# Notebook: Computed Edits to a 78-Residue Minibinder for an Acidianus RNA Polymerase

Target sequence: MEISVDTKRKSLEFCFQGSDMHIFIEGDEIRIAEAITYEVAIGEQFAKLQLAIKGGKVYLVTPFGRNEVSNPENLIQGVKQILDGIKESHKELYEEMNKILG

Starting binder sequence: GLSLLERVYIMAKDKKFTPKQLLEIVKKADPKTVKSEKKVLHQAMVEMLNNRPMTKEDFKDLSEAVKIAYEKYKKANQ

This is the structural model for those sequences.
Amino acid sequence: MEISVDTKRKSLEFCFQGSDMHIFIEGDEIRIAEAITYEVAIGEQFAKLQLAIKGGKVYLVTPFGRNEVSNPENLIQGVKQILDGIKESHKELYEEMNKILG
Amino acid sequence: GLSLLERVYIMAKDKKFTPKQLLEIVKKADPKTVKSEKKVLHQAMVEMLNNRPMTKEDFKDLSEAVKIAYEKYKKANQ
């Protein structure tokens, strides 16, 4: 799996089964979103479905709410496996993201 | 009786009900219903995530459903 890293934006992009996936830090959370071809305008970011991770918990985030999901473990392990791919090449980002994951 | 999206929330507990089916329901939903029941729609998605593994296609269908619902929500607020 090839991972593209943008250290200034604190983000990773990777292709999974034909879709570009993004993992990035936003505030004090890790966010996961599929790459979207929609035009981005001020405020349009919240029109997307995202997953947010903080402290071992996962939340579904939409424009209509934010709620913890009850079975976060597979997602968190998947993110950790992706982060292992950048552990040596981008140690600072790896450590920052891993600290947020909990 | 139960509203359209309240029935969707109940269906979301059934693992045979798919994100594709949710998307088709949202495409047909009246904007006023989306506005008044947007949190019920969100909770239905949470229920689906809680009770089954999701494929990439499932996340795409959920993401599209959110986009369409948000467009309808904006239309209902005009």

The target is a DNA-directed RNA polymerase from Acidianus, or possibly one domain of it. Everything below, structures and outcomes alike, is computed; nothing has been measured.

The binder meets the target through two helices, helix 3 and helix 4. The target offers strand residues, among them Phe16, Ser19, Leu60, Thr62 and Asn67, and loop residues that include Ala47, Lys48, Leu49, Pro63, Phe64, Val69 and Ser70. Much of this surface is nonpolar, with polar groups set among the greasy ones.

In the starting model, helix 3 of the binder places Lys38 against target Phe64, and His42 against Leu60, Thr62, Phe64 and Gly65, with hydrogen bonds to Thr62 and Asn67. Val46 and Leu49 both lie on Leu60, while Asn50 hydrogen-bonds with Ser70. On helix 4, Val66 sits among Lys48, Leu49, Thr62 and Pro63, and Ala69, Tyr70 and Tyr73 gather around Phe64.

Each round is compared with the parent sequence, meaning the best design so far.

## Round 1: Lys56→Tyr

The edit is on helix 4 of the binder, where Lys56 rests against target Gln17 and makes no other steady contact.

Tyr56 scores above the parent sequence, and the edit is carried forward. The new ring keeps Gln17 and adds target Phe16 and Met21. A likely reason is that an aromatic side chain suits these nonpolar neighbors better than a charged lysine does.

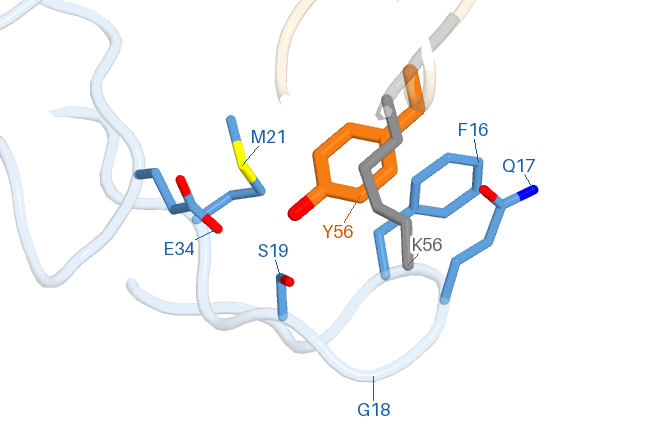
Close-up of Lys56→Tyr, with the old side chain in gray, the new one in orange and target residues including Phe16, Gln17 and Met21 in blue. These views use one predicted model apiece and draw its polar contacts as dashes; the text goes by what most predictions agree on, which may be fewer bonds.

## Round 2: Thr33→Ile

Thr33 is on helix 3 of the binder and has no steady contact with the target. The edit exchanges its small polar side chain for a larger, nonpolar one.

The edit is predicted to be strongly damaging, and Thr33 stays. The model no longer settles on a reliable placement for the complex, so there are no new contacts to read. Since Thr33 did not touch the target, the contacts do not explain the result.

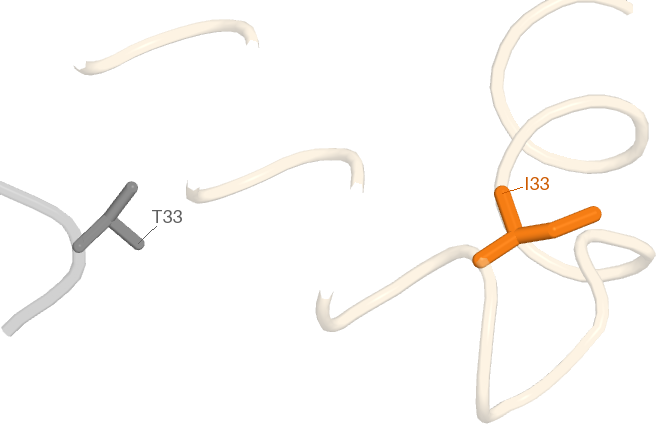
Close-up of Thr33→Ile, the variant laid onto the earlier design's pose, with no target residue close enough to be drawn.

## Round 3: Val66→Gln

Val66, on helix 4 of the binder, nestles among target Lys48, Leu49, Thr62 and Pro63. Glutamine is longer and polar.

Predicted binding is far weaker than for the parent sequence, which keeps Val66. The complex cannot be placed with confidence. Perhaps a polar amide pays too high a price beside Leu49 and Pro63, where valine offers a compact nonpolar surface.

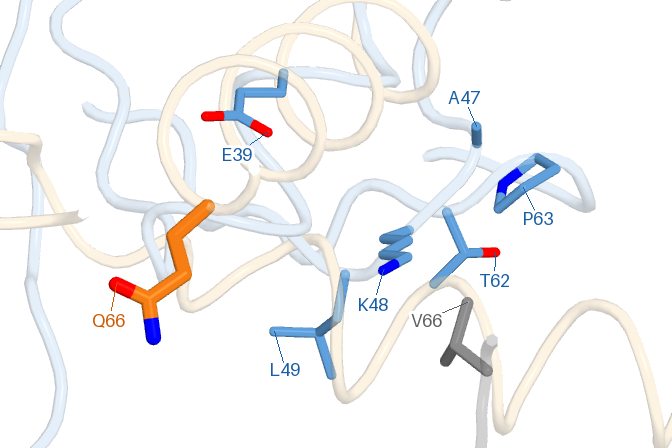
Close-up of Val66→Gln, the variant laid onto the earlier design's pose, with target Lys48, Leu49, Thr62 and Pro63 among the residues drawn.

## Round 4: Val66→Lys

The same binder position is edited again, with the same four target neighbors around Val66. This time the replacement carries a positive charge.

This edit, too, is computed to be highly unfavorable, and Val66 remains. Once more the model gives no dependable pose. The polarity argument from the glutamine edit still fits, and a lysine here would also bring its charge close to the like-charged Lys48 of the target.

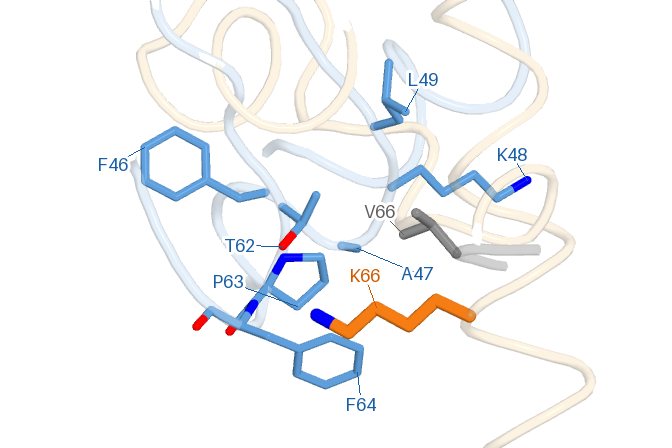
Close-up of Val66→Lys, the variant laid onto the earlier design's pose, with target Lys48, Leu49, Thr62 and Pro63 among the residues drawn.

## Round 5: Ser63→Met

Ser63 is on helix 4 of the binder. It makes only slight contact with target Glu34, Thr37 and Leu49.

The edit is predicted to be advantageous, and Met63 joins Tyr56 in the parent sequence. Met63 now rests firmly on target Glu34, Ala47 and Leu49. Nearby, binder Tyr70 gains Lys48, while Phe59 loses Leu51 and Val66 loses Pro63. The longer, nonpolar methionine probably helps by covering surface that serine was too short to reach.

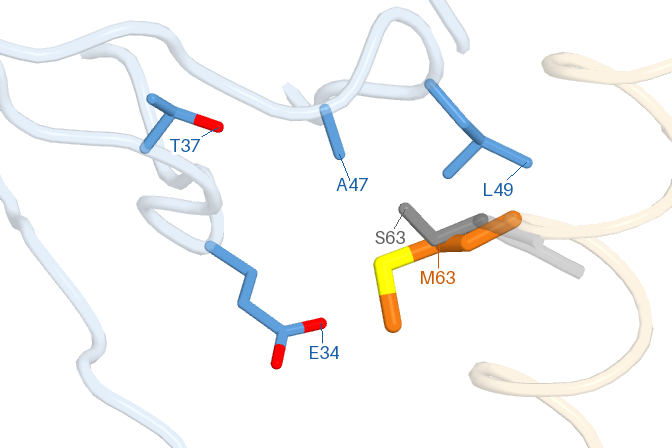
Close-up of Ser63→Met, with target Glu34, Thr37, Ala47 and Leu49 drawn.

## Round 6: Lys38→Pro with Glu47→Ala

Both edits are on helix 3 of the binder. Lys38 lies against target Phe64; Glu47 has no steady contact with the target.

Together they score far below the parent sequence, and neither is kept. Pro38 still touches Phe64 and Ala47 of the binder touches nothing steadily, but the whole pose shifts. Binder Lys74 gains a salt bridge with target Glu44, while Met63 loses Ala47 and Tyr70 loses Lys48. Proline generally fits poorly within a helix, which may contribute, but the pair cannot be separated here.

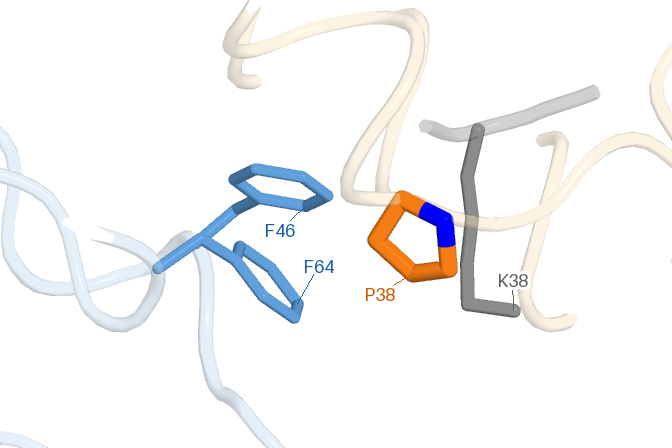
Close-up of Lys38→Pro, the old binder laid onto the new pose, with target Phe46 and Phe64 drawn.

## Round 7: Lys38→Ala with Val66→His

Lys38 of the binder again starts on target Phe64. Val66 now starts on Lys48, Leu49 and Thr62.

The pair is predicted to diminish binding greatly, so both original residues stay. In the shifted pose, Ala38 meets target Phe46 instead of Phe64. His66 touches Phe46 and Leu49 and hydrogen-bonds to the backbone of Phe46 and Ala47. Elsewhere, binder His42 gives up Leu60, Gly65 and a hydrogen bond to the backbone of Arg66. The new polar contacts may not repay those losses, though the blame cannot be divided between the edits.

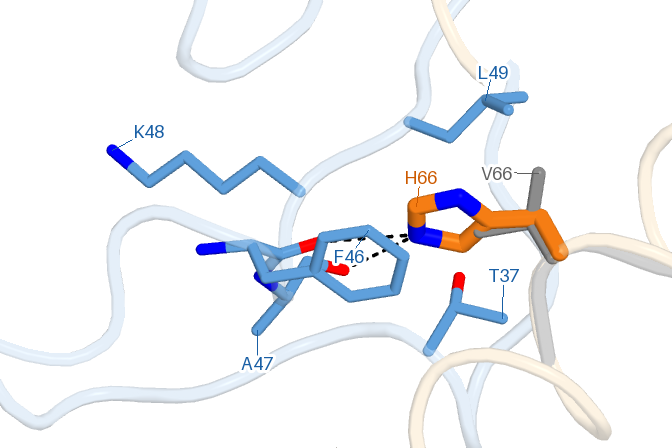
Close-up of Val66→His, the old binder laid onto the new pose, with target Phe46, Ala47, Lys48 and Leu49 among the residues drawn.

## Round 8: Leu49→Ala

Leu49 of the binder, on helix 3, covers target Leu60 and Val69. Alanine keeps the nonpolar character but is much smaller.

Against the parent sequence, predicted binding is much weaker, and Leu49 is retained. Ala49 makes only faint contact with Val69 and Asn71, and Leu60 is lost. The short side chain probably leaves this nonpolar patch poorly filled.

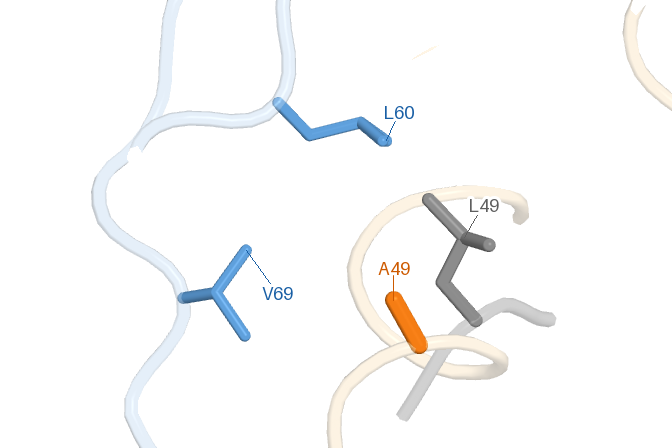
Close-up of Leu49→Ala, with target Leu60 and Val69 drawn.

## Round 9: Thr33→Ile

This edit returns, now in a parent sequence that also carries Met63. Thr33 of the binder still has no steady contact with the target.

Again the edit is computed to be far from favorable, and it is dropped. This time the complex can be placed, and Ile33 touches nothing steadily. The losses are elsewhere on the binder: Lys60 loses its hydrogen bond to Ser19, Met63 loses Ala47 and Val66 loses Lys48. How a residue away from the interface causes this is not clear from the contacts.

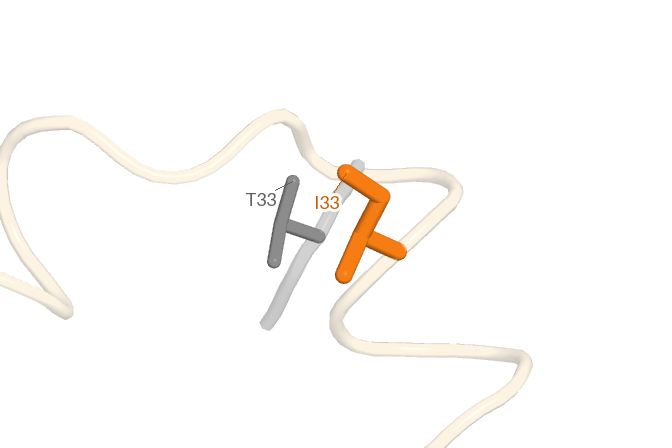
Close-up of Thr33→Ile, with no target residue close enough to be drawn.

## Round 10: Lys38→Pro

Here the proline edit is made alone. Lys38 of the binder rests on target Phe64, as before.

The single edit is predicted to be severely damaging, and Lys38 stays. Pro38 keeps Phe64, yet the pose shifts: His42 loses its hydrogen bond to the backbone of Arg66, Val46 loses Leu60 and Tyr56 loses Gln17. Lys39 gains Phe64, and Met45 gains Leu49 and Leu60 of the target. Because the local contact survives, a disturbed helix is a more likely cause than a missing contact.

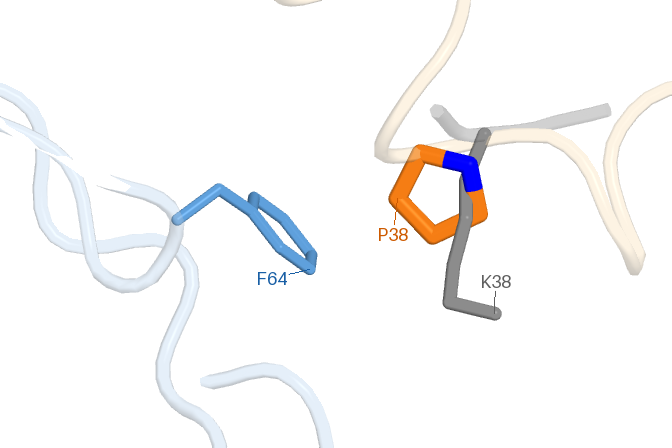
Close-up of Lys38→Pro, the old binder laid onto the new pose, with target Phe64 drawn.

## Round 11: His42→Ser

His42 is a hub on helix 3 of the binder. It touches target Leu60, Thr62, Phe64 and Gly65, and hydrogen-bonds to Thr62, Asn67 and the backbone of Arg66.

Serine scores far below the parent sequence, which keeps His42. No trustworthy pose emerges. Serine is polar but small and lacks the aromatic ring, so it probably cannot replace both the broad packing and the hydrogen bonds.

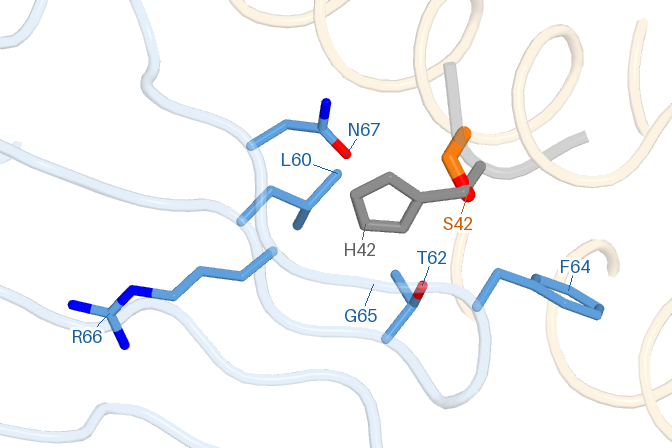
Close-up of His42→Ser, with target Leu60, Thr62, Phe64, Gly65, Arg66 and Asn67 drawn.

## Round 12: Gln43→Ile

Gln43, on helix 3 of the binder, only grazes target Asn67. Isoleucine replaces its polar amide with a nonpolar side chain.

The outcome is a large predicted drop in binding, and Gln43 remains. Ile43 has the same slight contact with Asn67. Elsewhere, binder Phe59 gains Leu51 and Met63 loses Ala47. A nonpolar side chain may suit polar Asn67 less well, but these small changes hardly account for so large an effect.

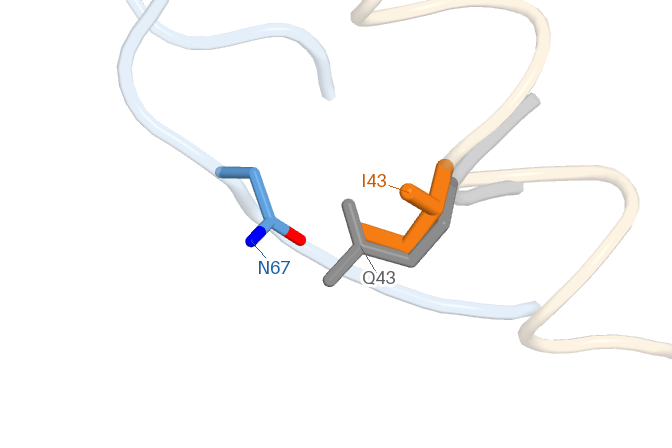
Close-up of Gln43→Ile, with target Asn67 drawn.

## Round 13: Val46→Met with Lys60→Met

Val46, on helix 3 of the binder, lies on target Leu60 and Asn67. Lys60, on helix 4, hydrogen-bonds to Ser19 and forms a salt bridge with Glu34.

The combination is computed to be very unfavorable, and both residues are kept. The model finds no convincing placement. Methionine at position 60 cannot carry the charge that pairs with Glu34, a plausible part of the cost, but the share due to each edit is unknown.

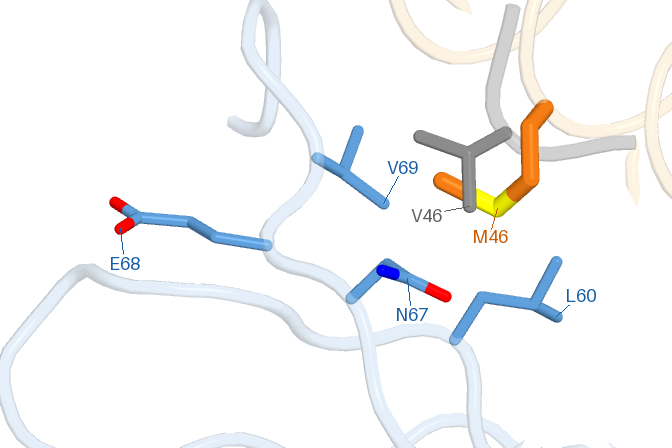
Close-up of Val46→Met, with target Leu60, Asn67, Glu68 and Val69 drawn.

## Round 14: Met45→Ile with Leu49→Val

Both edits are on helix 3 of the binder. Met45 makes slight contact with target Leu49, Leu60 and Thr62, while Leu49 of the binder covers Leu60 and Val69.

The pair is predicted to boost binding, and both edits enter the parent sequence. Ile45 now sits firmly on Leu60, and Val49 keeps both Leu60 and Val69. Compact nonpolar side chains appear to suit this patch, although the gain cannot be assigned to either edit alone.

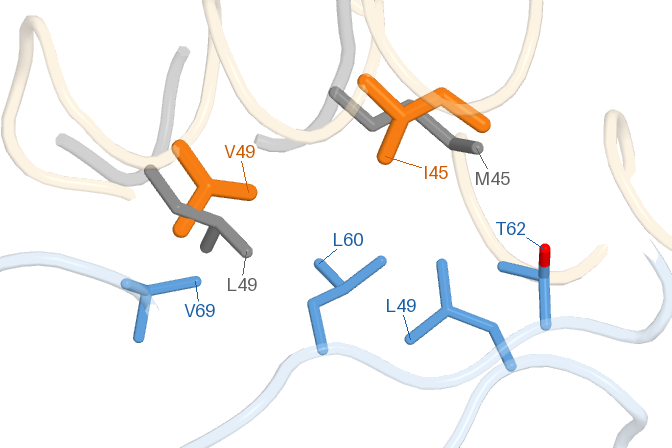
Close-up of Met45→Ile and Leu49→Val, with target Leu49, Leu60, Thr62 and Val69 drawn.

## Round 15: Val49→Gly

Val49 of the binder covers target Leu60 and Val69. Glycine removes the side chain.

Predicted binding is far weaker, and Val49 stays. Gly49 barely reaches Leu60, Val69 and Ser70, and the pose shifts. Ile45 loses Leu60, as does His42, which also loses its hydrogen bond to the backbone of Arg66. Binder Phe59 gains Leu49, Gln50 and Leu51. The missing nonpolar bulk is the likeliest reason, in line with the alanine edit at this position.

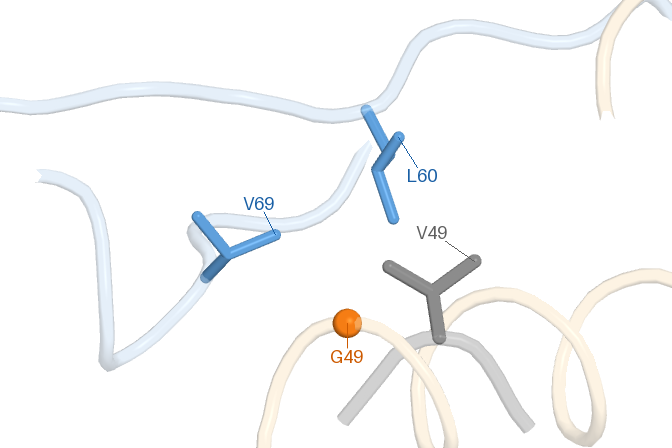
Close-up of Val49→Gly, with target Leu60 and Val69 drawn.

## Round 16: Asn50→Thr

Asn50, on helix 3 of the binder, rests on target Val69 and hydrogen-bonds to both the side chain and the backbone of Ser70.

Threonine is predicted to be heavily damaging, and Asn50 is retained. The complex has no reliable modelled pose. Threonine is also polar, but it is shorter and lacks the amide, so it may be unable to restore the bonds to Ser70.

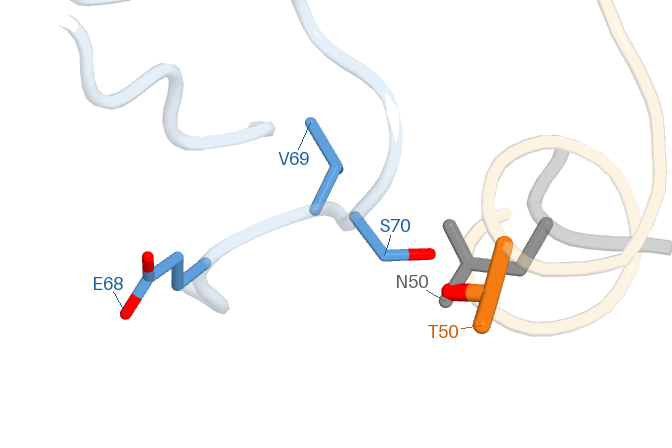
Close-up of Asn50→Thr, with target Glu68, Val69 and Ser70 drawn.

## The overall best design

The best design carries Met45→Ile, Leu49→Val, Lys56→Tyr and Ser63→Met, and it scores far above the starting design. In its model, Tyr56 also hydrogen-bonds with target Ser19.

Final binder sequence: GLSLLERVYIMAKDKKFTPKQLLEIVKKADPKTVKSEKKVLHQAIVEMVNNRPMTYEDFKDLMEAVKIAYEKYKKANQ

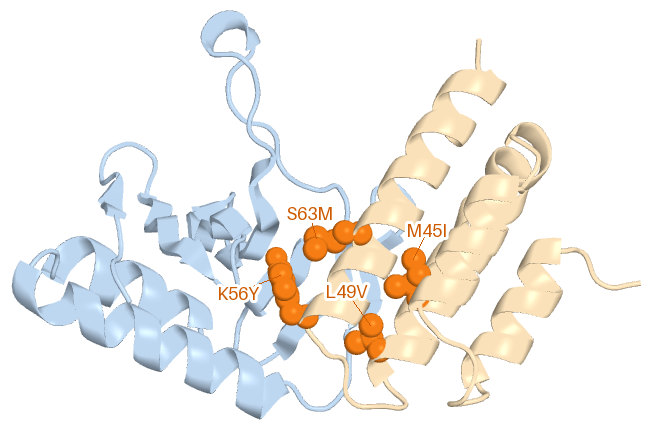
The whole final complex, with the target in pale blue, the binder in pale orange and the side chains that differ from the start as orange spheres.

## What this target wants from a binder

The predictions favor a nonpolar helix 3 face over target Leu60 and Val69. Position 49 needs real bulk: leucine and valine both serve, while alanine and glycine do not. Isoleucine at 45 looks suitable, but it was tested only alongside Val49. Val46 also belongs to this face, though its own weight is unsettled.

Among these nonpolar contacts, two polar residues seem hard to replace. His42 combines packing with hydrogen bonds, and Asn50 bonds with Ser70; serine and threonine, respectively, are poor substitutes in the predictions.

On helix 4, position 66 favors compact, nonpolar valine. Glutamine and lysine are predicted to fail there, and histidine fared badly in a paired edit. An aromatic residue at 56 suits Phe16 and Met21, and a long nonpolar one at 63 suits Ala47 and its surroundings. Ala69, Tyr70 and Tyr73 surround Phe64 in the final model but were never edited.

The predictions also advise against proline at 38, and against isoleucine at 33 or 43, even though positions 33 and 43 touch the target little or not at all. A residue outside the main contacts is not necessarily free to change.